# Nanobody swaps against riboflavin synthase

An arginine stands out on a strand of the target, its positive charge set among small valine, alanine and threonine side chains. The target is riboflavin synthase from an Actinomycetota bacterium, possibly a single domain of it. None of these binders has been made or assayed, and all structures and outcomes are computed.

Target sequence: MFTGIVEELGRVVTREGSRLRIAATTVLEDSEMGASIAVNGCCLTLVATDSSSWWEADVSAETYSRTNLGSLSPGDPVNLERPMALEVDGVAG

Starting nanobody: QVQLQESGGGLVQAGGSLRLSCAASGSIANVLLMTWYRQAPGKQREWVATMTKGGGTHYASSVEGRFTLSRDNAKNTVYLQMNSLKPEDTAVYYCNLWTTLGDYWGQGTQVTVSS

Computed backbone of the complex, before any changes:
């Protein structure tokens, strides 16, 4: 469900072990725990957030080894995209 | 439209302290990240410390326990207290404020730590 169109430019806050914290605003407006957000095209799962300014993913060693996420440093910009929502009202209506 | 001015750099002996200031020309209330970087001659720019909008702080392992990041929103200023300085801390230190409108950078302030 990701289109490859950047929705928001976020920024790495920290990368500590498996936890990657990213500053963002737009993608957090309707995201919940367990939501998917693509980071530089890599789909990650939201596992923590303050709901307004940052979120965290728990990134496996396998994901780091297979993507460019393992080279991210604090302050690096990242492209963020939420999946396209399937609107029940739009489909029904 | 925010302009940043770093100050507080200088020459200090190893083991000494300096306090860097990053004064913004406008409000920092909506700044998402407040970050210090440093760049030593012949090296790539290195992340030092970041404060999030909510006040949480994060530090590079090379400075953790020695440097403390703080802010004064009323003065639109971010501070980096640097204690127990080492010659390896010698660099130009840059302040960066990141907002939804973009990055704002200062011109840098030189810190030189003599052995």
């Amino acid at each position: 469900m990701f289109t490859g169109i950047v929705e928001e430019l976020g920024r790495v806050v920290t990368r500590e072990g498996s936890r990657l914290r990213i500053a963002a605003t737009t993608v957090l407006e309707d995201s919940e725990m367990g939501a998917s957000i693509a980071v530089n095209g890599c789909c990650l799962t939201l596992v923590a957030t303050d709901s307004s300014s940052w979120w965290e993913a728990d990134v496996s060693a396998e994901t780091y080894s297979r993507t460019n996420l393992g080279s991210l440093s604090p302050g690096d910009p990242v492209n963020l995209e939420r999946p396209m929502a399937l609107e029940v009202d739009g489909v029904a209506g | 439209q925010v302009q940043l001015q770093e100050s507080g750099g200088g020459l200090v002996q190893a083991g000494g302290s300096l306090r860097l200031s990053c004064a913004a020309s406008g409000s920092i209330a909506n700044v998402l990240l407040m970050t210090w970087y440093r760049q030593a001659p012949g090296k790539q720019r290195e992340w030092v410390a970041t404060m999030t909008k909510g006040g949480g702080t994060h530090y590079a392992s090379s400075v953790e326990g020695r440097f403390t990041l703080s802010r004064d929103n009323a003065k639109n200023t971010v501070y980096l207290q640097m204690n127990s300085l080492k010659p390896e801390d010698t660099a130009v230190y840059y302040c960066n404020l990141w907002t939804t409108l973009g990055d704002y950078w200062g011109q840098g302030t030189q810190v030189t730590v003599s052995s």

Numbering runs sequentially along each chain and follows no antibody scheme. The starting binder covers target Arg11 with Leu33 of CDR1 and Trp98 of CDR3, and pairs it with Asp103. In CDR2, Thr52 and His58 lie against target Val13, while framework Trp47 rests on target Pro74. Every swap is made in the binder, on the current lead, which begins as this design.

## Candidate 1

The swaps are leucine 32 to isoleucine and aspartate 103 to glycine. Leu32 rests on target Thr25, and Asp103 forms a salt bridge with target Arg11. Computed binding goes down sharply, and no reliable pose emerges. Losing the charge pair is a plausible cause, though the altered branching at 32 may contribute.

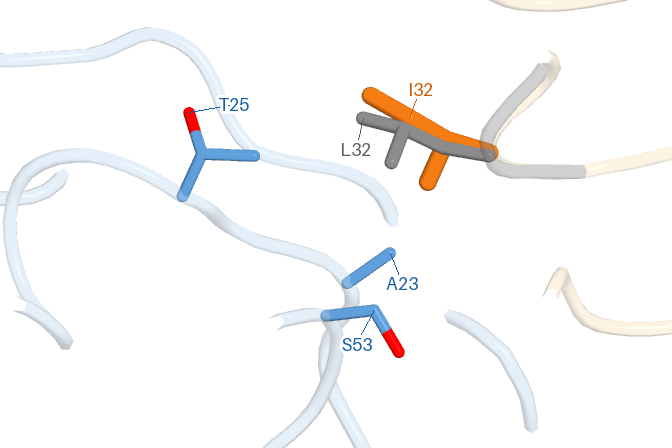
Leucine 32 to isoleucine near target Ala23, Thr25 and Ser53, with the old side chain gray, the new one orange and target residues blue. In every panel, a dashed line is a polar contact in that particular model; some don't hold up in repeat predictions, and the text doesn't count them.

## Candidate 2

Leucine 33 goes to phenylalanine, tryptophan 98 to methionine and aspartate 103 to serine. All three old residues meet target Arg11, and the first two also touch target Ala23. The candidate badly underperforms in silico, with its placement uncertain. The arginine probably loses both its fitted nonpolar cover and its countercharge.

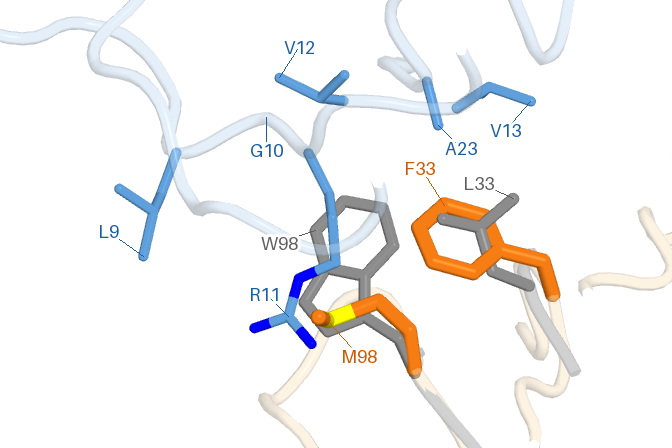
Leucine 33 to phenylalanine and tryptophan 98 to methionine around target Arg11, Val13 and Ala23.

## Candidate 3

This candidate changes leucine 32 to phenylalanine and leucine 33 to alanine. Together the leucines cover target Arg11, Val13, Ala23 and Thr25. Predicted affinity is much lower. There is no dependable pose, but alanine may leave a gap that the neighboring ring cannot fill.

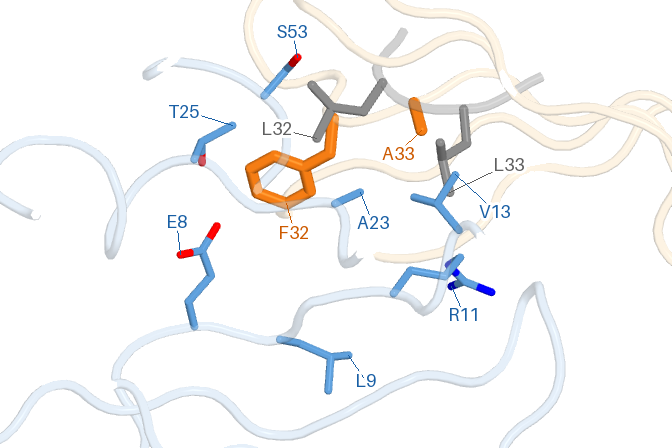
Leucine 32 to phenylalanine and leucine 33 to alanine beside target Arg11, Val13, Ala23 and Thr25.

## Candidate 4

The swaps are threonine 50 to serine, histidine 58 to lysine and threonine 100 to glutamine. Thr50 has no steady partner, His58 lies on target Val13 and Thr14, and Thr100 grazes target Thr25. Computed binding goes up greatly, and all three enter the current lead.

Lys58 keeps the histidine's contacts and adds a salt bridge to target Glu16, while lying against the like-charged target Arg21. Ser50 and Gln100 touch the target only lightly. Binder Thr52 and the Gly54 backbone gain hydrogen bonds to target Ser53, though some packing on target Ala23 and Thr25 is lost. The new charge pair is an attractive explanation, but no swap is isolated.

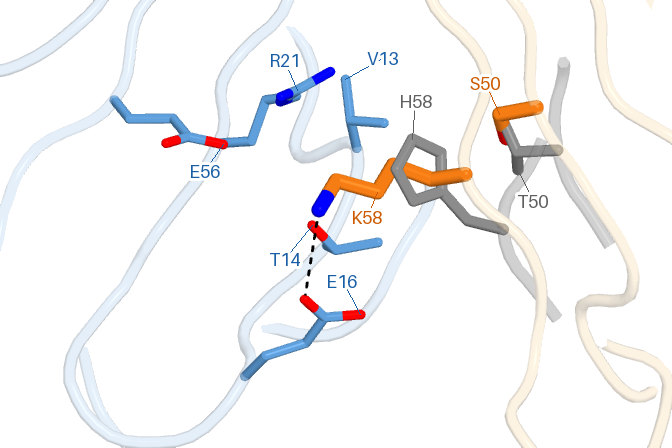
Histidine 58 to lysine and threonine 50 to serine near target Val13, Thr14, Glu16 and Arg21.

## Candidate 5

Threonine 52 to arginine replaces a residue that hydrogen-bonds to target Ser53 and leans on target Trp54. The swap is predicted to be strongly deleterious. Arg52 forms a salt bridge with target Asp50, but the binder shifts, losing both hydrogen bonds to Ser53 and the contact of its Leu33 with target Arg11. A new charge pair apparently cannot repay the fit that a short side chain allows.

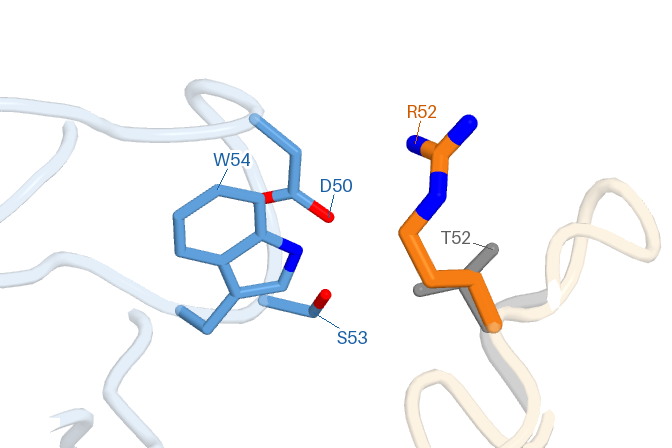
Threonine 52 to arginine with target Asp50, Ser53 and Trp54.

## Candidate 6

In CDR2, serine 50 goes to isoleucine, glycine 54 to arginine and glycine 56 to glutamate. Ser50 and Gly56 brush target Val13 and Trp54 respectively, and the Gly54 backbone bonds to target Ser53. Predicted affinity is far lower, and the binder finds no convincing position. Three larger side chains may crowd the loop or change its turn.

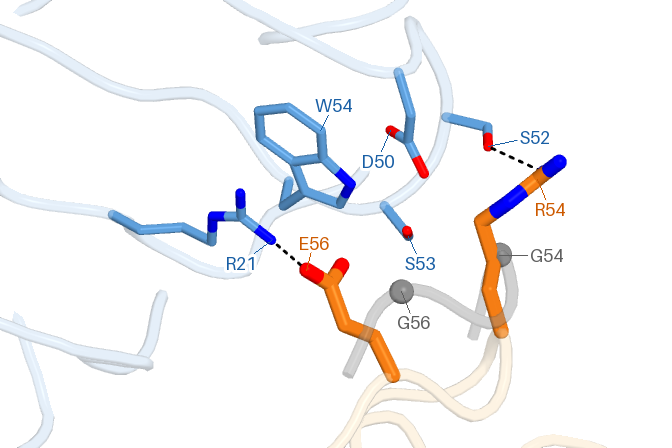
Glycine 54 to arginine and glycine 56 to glutamate near target Arg21, Ser53 and Trp54.

## Candidate 7

Two reversions, lysine 58 to histidine and glutamine 100 to threonine, accompany glycine 102 to serine. Lys58 pairs with target Glu16, Gln100 skims target Thr25, and Gly102 has no stable contact. Computed binding goes down steeply. His58 preserves the packing but lacks the salt bridge, and binder Thr52 releases target Ser53. This fits a role for lysine's reach and charge, since histidine is shorter and mostly neutral.

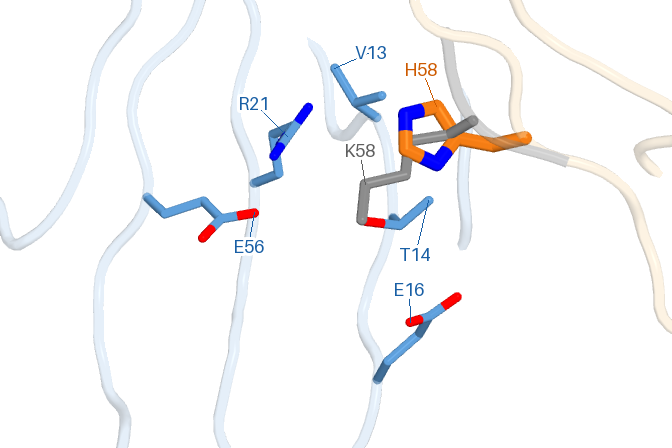
Lysine 58 to histidine beside target Val13, Thr14, Glu16 and Arg21.

## Candidate 8

Here alanine 29 to serine joins lysine 58 to histidine and glutamine 100 to threonine. Ala29 has no lasting contact, whereas the other two reach target Glu16 and, faintly, Thr25. This combination underperforms in silico by a wide margin and yields no trustworthy pose. The two reversions shared with candidate 7 are the likeliest cause.

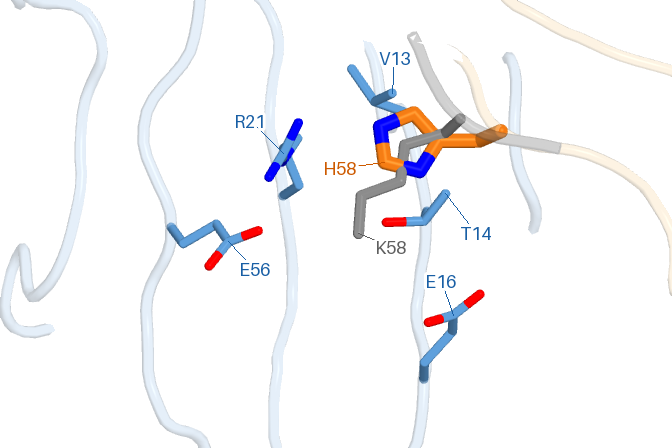
Lysine 58 to histidine with target Thr14, Glu16, Arg21 and Glu56.

## Candidate 9

Glycine 56 to valine is paired with aspartate 103 to isoleucine. Gly56 just reaches target Trp54, and Asp103 balances target Arg11. The pair is predicted to be highly deleterious, and the binding geometry is unresolved. Isoleucine cannot form the salt bridge, and valine may also strain CDR2.

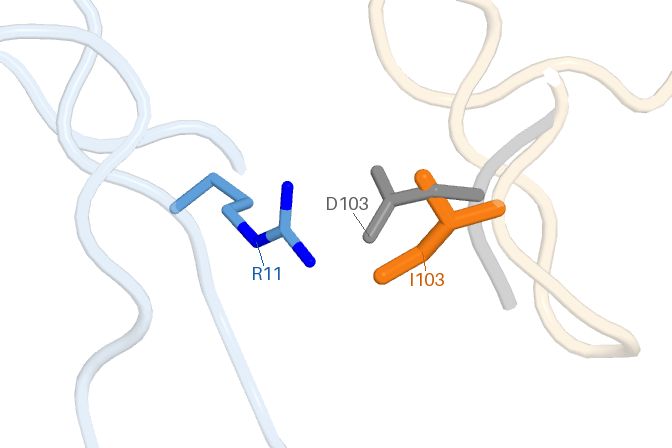
Aspartate 103 to isoleucine beside target Arg11.

## Candidate 10

The swaps are glycine 54 to arginine, tyrosine 59 to aspartate and aspartate 103 to asparagine. The old residues respectively bond to target Ser53, graze target Glu16 and pair with target Arg11. Predicted affinity is much lower. The binder docks differently, with Arg54 at target Ile5 and Glu7, Asn103 at target Asn68 and Ser71, and Asp59 unengaged. The move suggests that the original interface has lost important anchors.

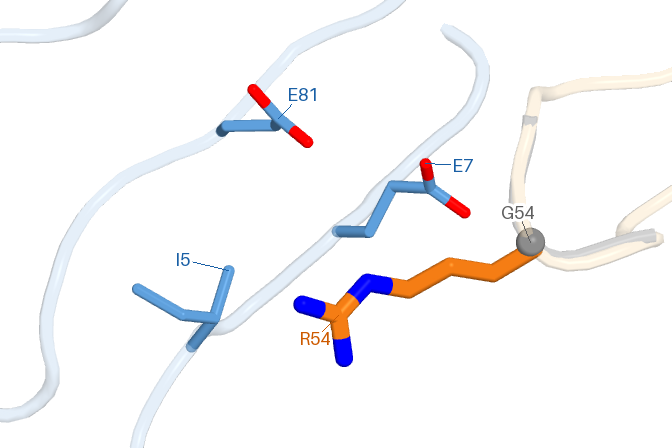
Glycine 54 to arginine with target Ile5, Glu7 and Glu81.

## Candidate 11

Leucine 32 to serine is tried alone. In the current lead, Leu32 makes only glancing contact with target Ala23 and Thr25. Computed binding goes down. Ser32 keeps those light touches and binder Leu33 gains packing on Ala23, so the contacts do not explain the drop. Leucine's nonpolar bulk may support the loop.

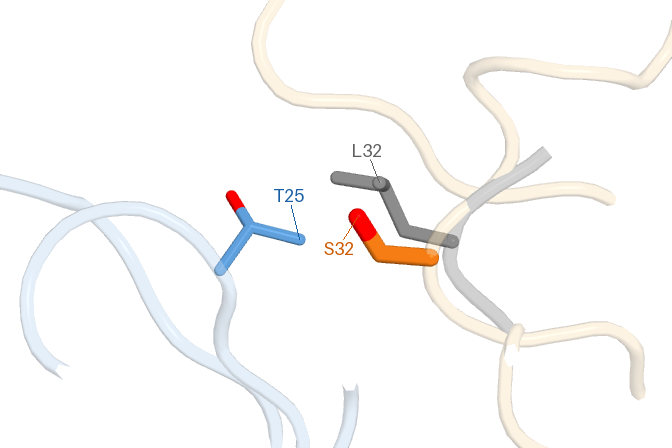
Leucine 32 to serine next to target Thr25.

## Candidate 12

Leucine 32 goes to tyrosine, threonine 52 to lysine and glycine 56 to serine. Thr52 engages target Ser53 and Trp54, while the other two make marginal contacts. The candidate heavily underperforms in silico, with no clear docking position. As with arginine in candidate 5, a long cation may fit poorly at 52, though the other swaps could share the cost.

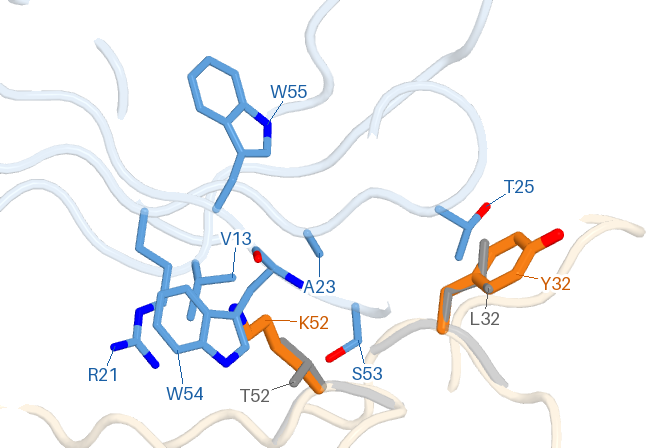
Threonine 52 to lysine and leucine 32 to tyrosine near target Ala23, Thr25, Ser53 and Trp54.

## Candidate 13

This candidate changes leucine 32 to glycine, glycine 54 to methionine and lysine 58 to arginine. Leu32 brushes target Ala23 and Thr25, Gly54 bonds to target Ser53, and Lys58 meets target Glu16 and Arg21. Predicted affinity is far lower, and the pose is uncertain. Keeping a positive charge at 58 is not enough here, perhaps because removing one glycine and adding another disturbs two loops.

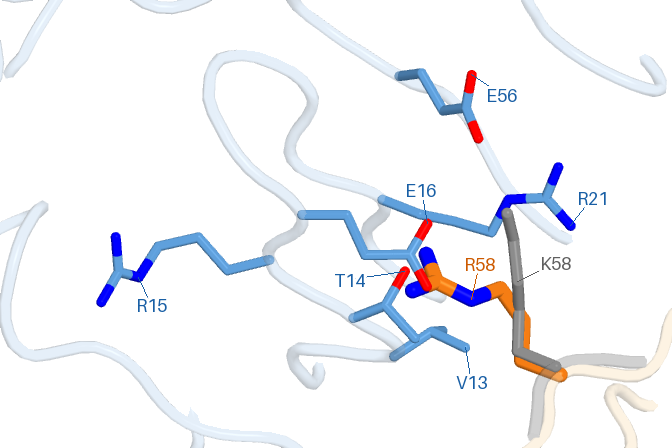
Lysine 58 to arginine among target Val13, Glu16 and Arg21.

## Candidate 14

The only swap is glycine 54 to tyrosine, where the backbone hydrogen-bonds to target Ser53. It is predicted to be deleterious. Tyr54 finds no steady partner, and binder Thr52 also loses Ser53 as the pose shifts, bringing framework Tyr37 onto target Val13 and Pro74. Glycine probably allows a close approach that a large side chain prevents.

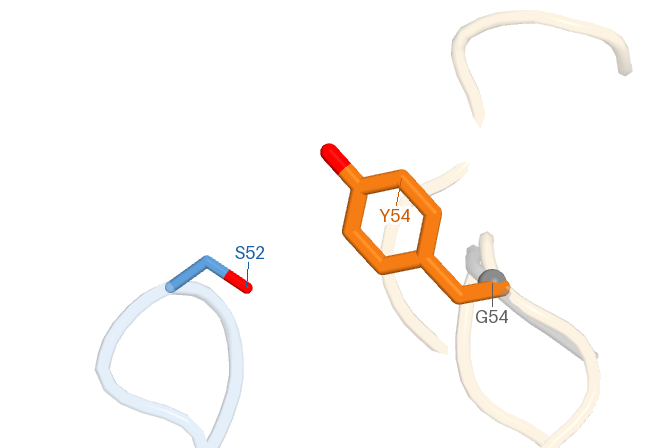
Glycine 54 to tyrosine near target Ser52.

## Candidate 15

Threonine 52 to histidine and aspartate 103 to tryptophan replace partners of target Ser53 and Arg11, respectively. Computed binding goes down markedly, leaving no credible pose. The rings probably disrupt two polar anchors at once.

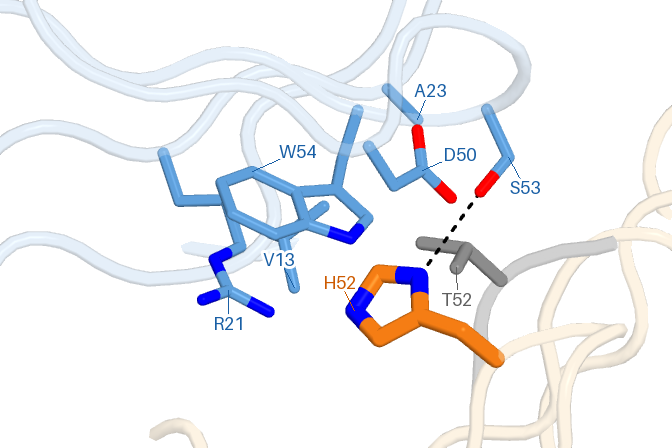
Threonine 52 to histidine near target Asp50, Ser53 and Trp54.

## Candidate 16

The swaps are valine 31 to isoleucine and threonine 99 to serine, at positions with no steady target contact. The candidate outperforms the current lead in silico and takes its place.

Neither new residue engages the target. However, binder Leu32 settles on target Thr25, Leu33 meets target Val13, and Gln100 hydrogen-bonds to the backbone of target Leu9, while Thr52 loses its packing against target Ser53. The swaps may reposition their neighbors in CDR1 and CDR3, and their effects cannot be separated.

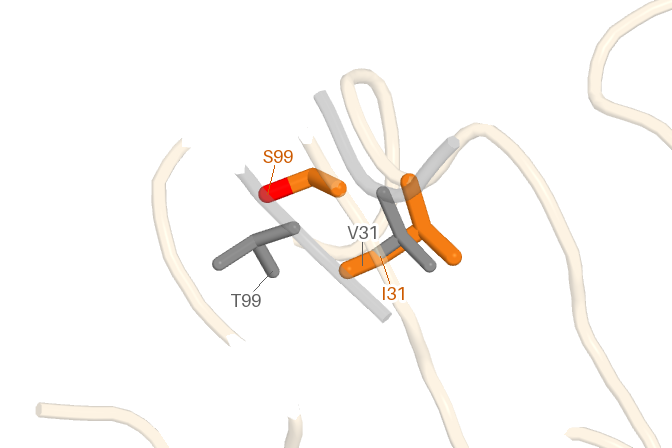
Valine 31 to isoleucine and threonine 99 to serine, with no target residue close enough to draw.

## Candidate 17

Glycine 102 to serine is now tried alone, at a CDR3 position with no regular target partner. Predicted affinity is higher, and the swap joins the current lead.

Ser102 also makes no steady contact, but binder Asn96 gains a hydrogen bond to target Arg11, and Gln100 gains one to target Thr25. Serine is less flexible than glycine and may steady the loop. This suggests that the loss in candidate 7 comes from its two reversions, although the background differs.

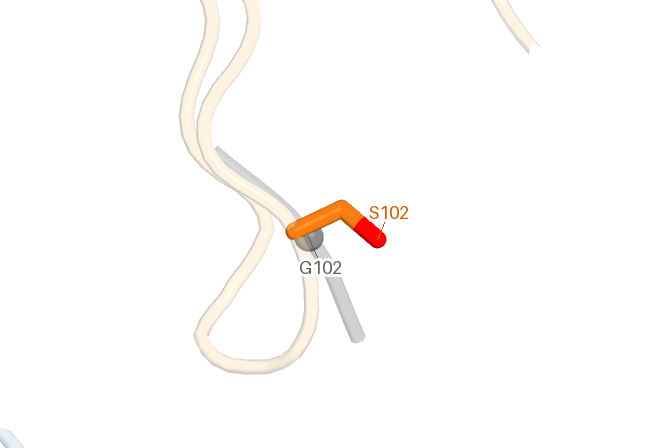
Glycine 102 to serine, with no target residue near enough to show.

## Candidate 18

Serine 50 goes to aspartate, asparagine 96 to serine and aspartate 103 to glutamate. Ser50 grazes target Val13, and the other two hold target Arg11. The set is predicted to be strongly deleterious.

Ser96 and Glu103 still bond to Arg11, and Asp50 adds a salt bridge to target Arg21. Yet the binder shifts, and its Leu32 loses target Ala23, Ala24 and Ser53. The polar groups may be finding partners at the expense of packing.

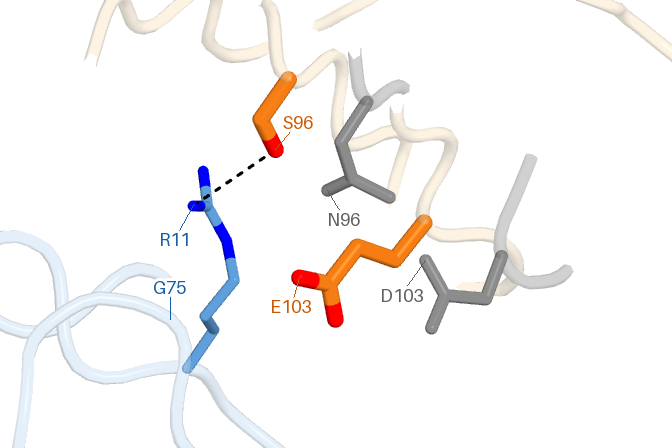
Aspartate 103 to glutamate and asparagine 96 to serine with target Arg11 and Gly75.

## Candidate 19

Glycine 54 to tyrosine and aspartate 103 to tyrosine replace residues bonded to target Ser53 and Arg11, respectively. Computed binding goes down a long way, and no pose is well supported. Tyr54 alone is unfavorable in candidate 14, and removing the salt bridge probably adds to the cost.

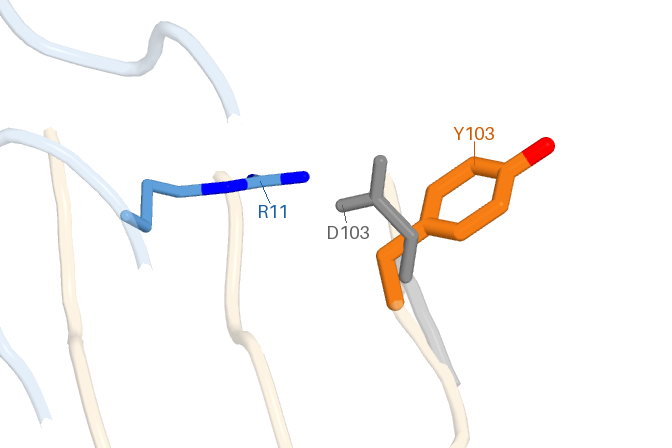
Aspartate 103 to tyrosine beside target Arg11.

## What the predictions favor

The best design is candidate 17, which also carries the swaps of candidates 4 and 16. Its predicted affinity is far higher than that of the starting nanobody, and its interface is modelled with confidence.

Final sequence: QVQLQESGGGLVQAGGSLRLSCAASGSIANILLMTWYRQAPGKQREWVASMTKGGGTKYASSVEGRFTLSRDNAKNTVYLQMNSLKPEDTAVYYCNLWSQLSDYWGQGTQVTVSS

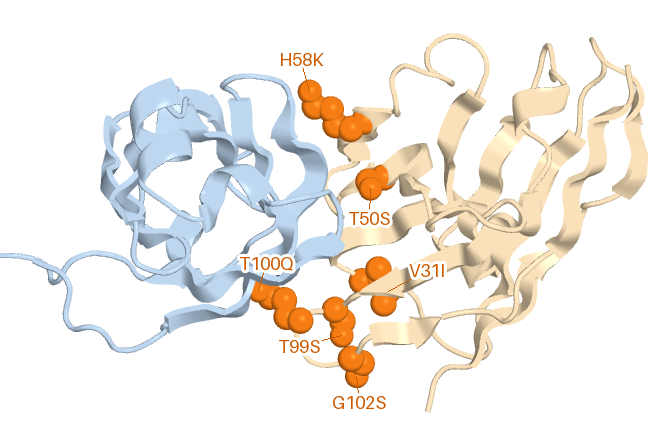
The whole final complex, with the target pale blue, the binder pale orange and the side chains that differ from the start as orange spheres.

Around target Arg11, the predictions favor nonpolar cover from binder Leu33 and Trp98, a hydrogen bond from Asn96 and a short acidic side chain at 103. Every candidate replacing Asp103 has much lower predicted affinity, though none changes it alone. Nearby, binder Leu32 suits the target patch from Ala23 to Thr25, Gln100 offers an amide to target Glu8, Leu9 and Thr25, and Trp47 covers target Thr14 and Pro74.

In CDR2, they favor a long, positive lysine at 58 to reach target Glu16, with a small threonine at 52 and glycine at 54 to approach target Ser53. Modest swaps at binder positions 31, 99 and 102 appear to help indirectly, by arranging the residues that do touch.

The predictions argue against bulky residues at 52 or 54, shrinking Leu32, and giving up the charge at 58 or 103. They also disfavor new salt bridges that come with a shifted pose and the loss of existing contacts.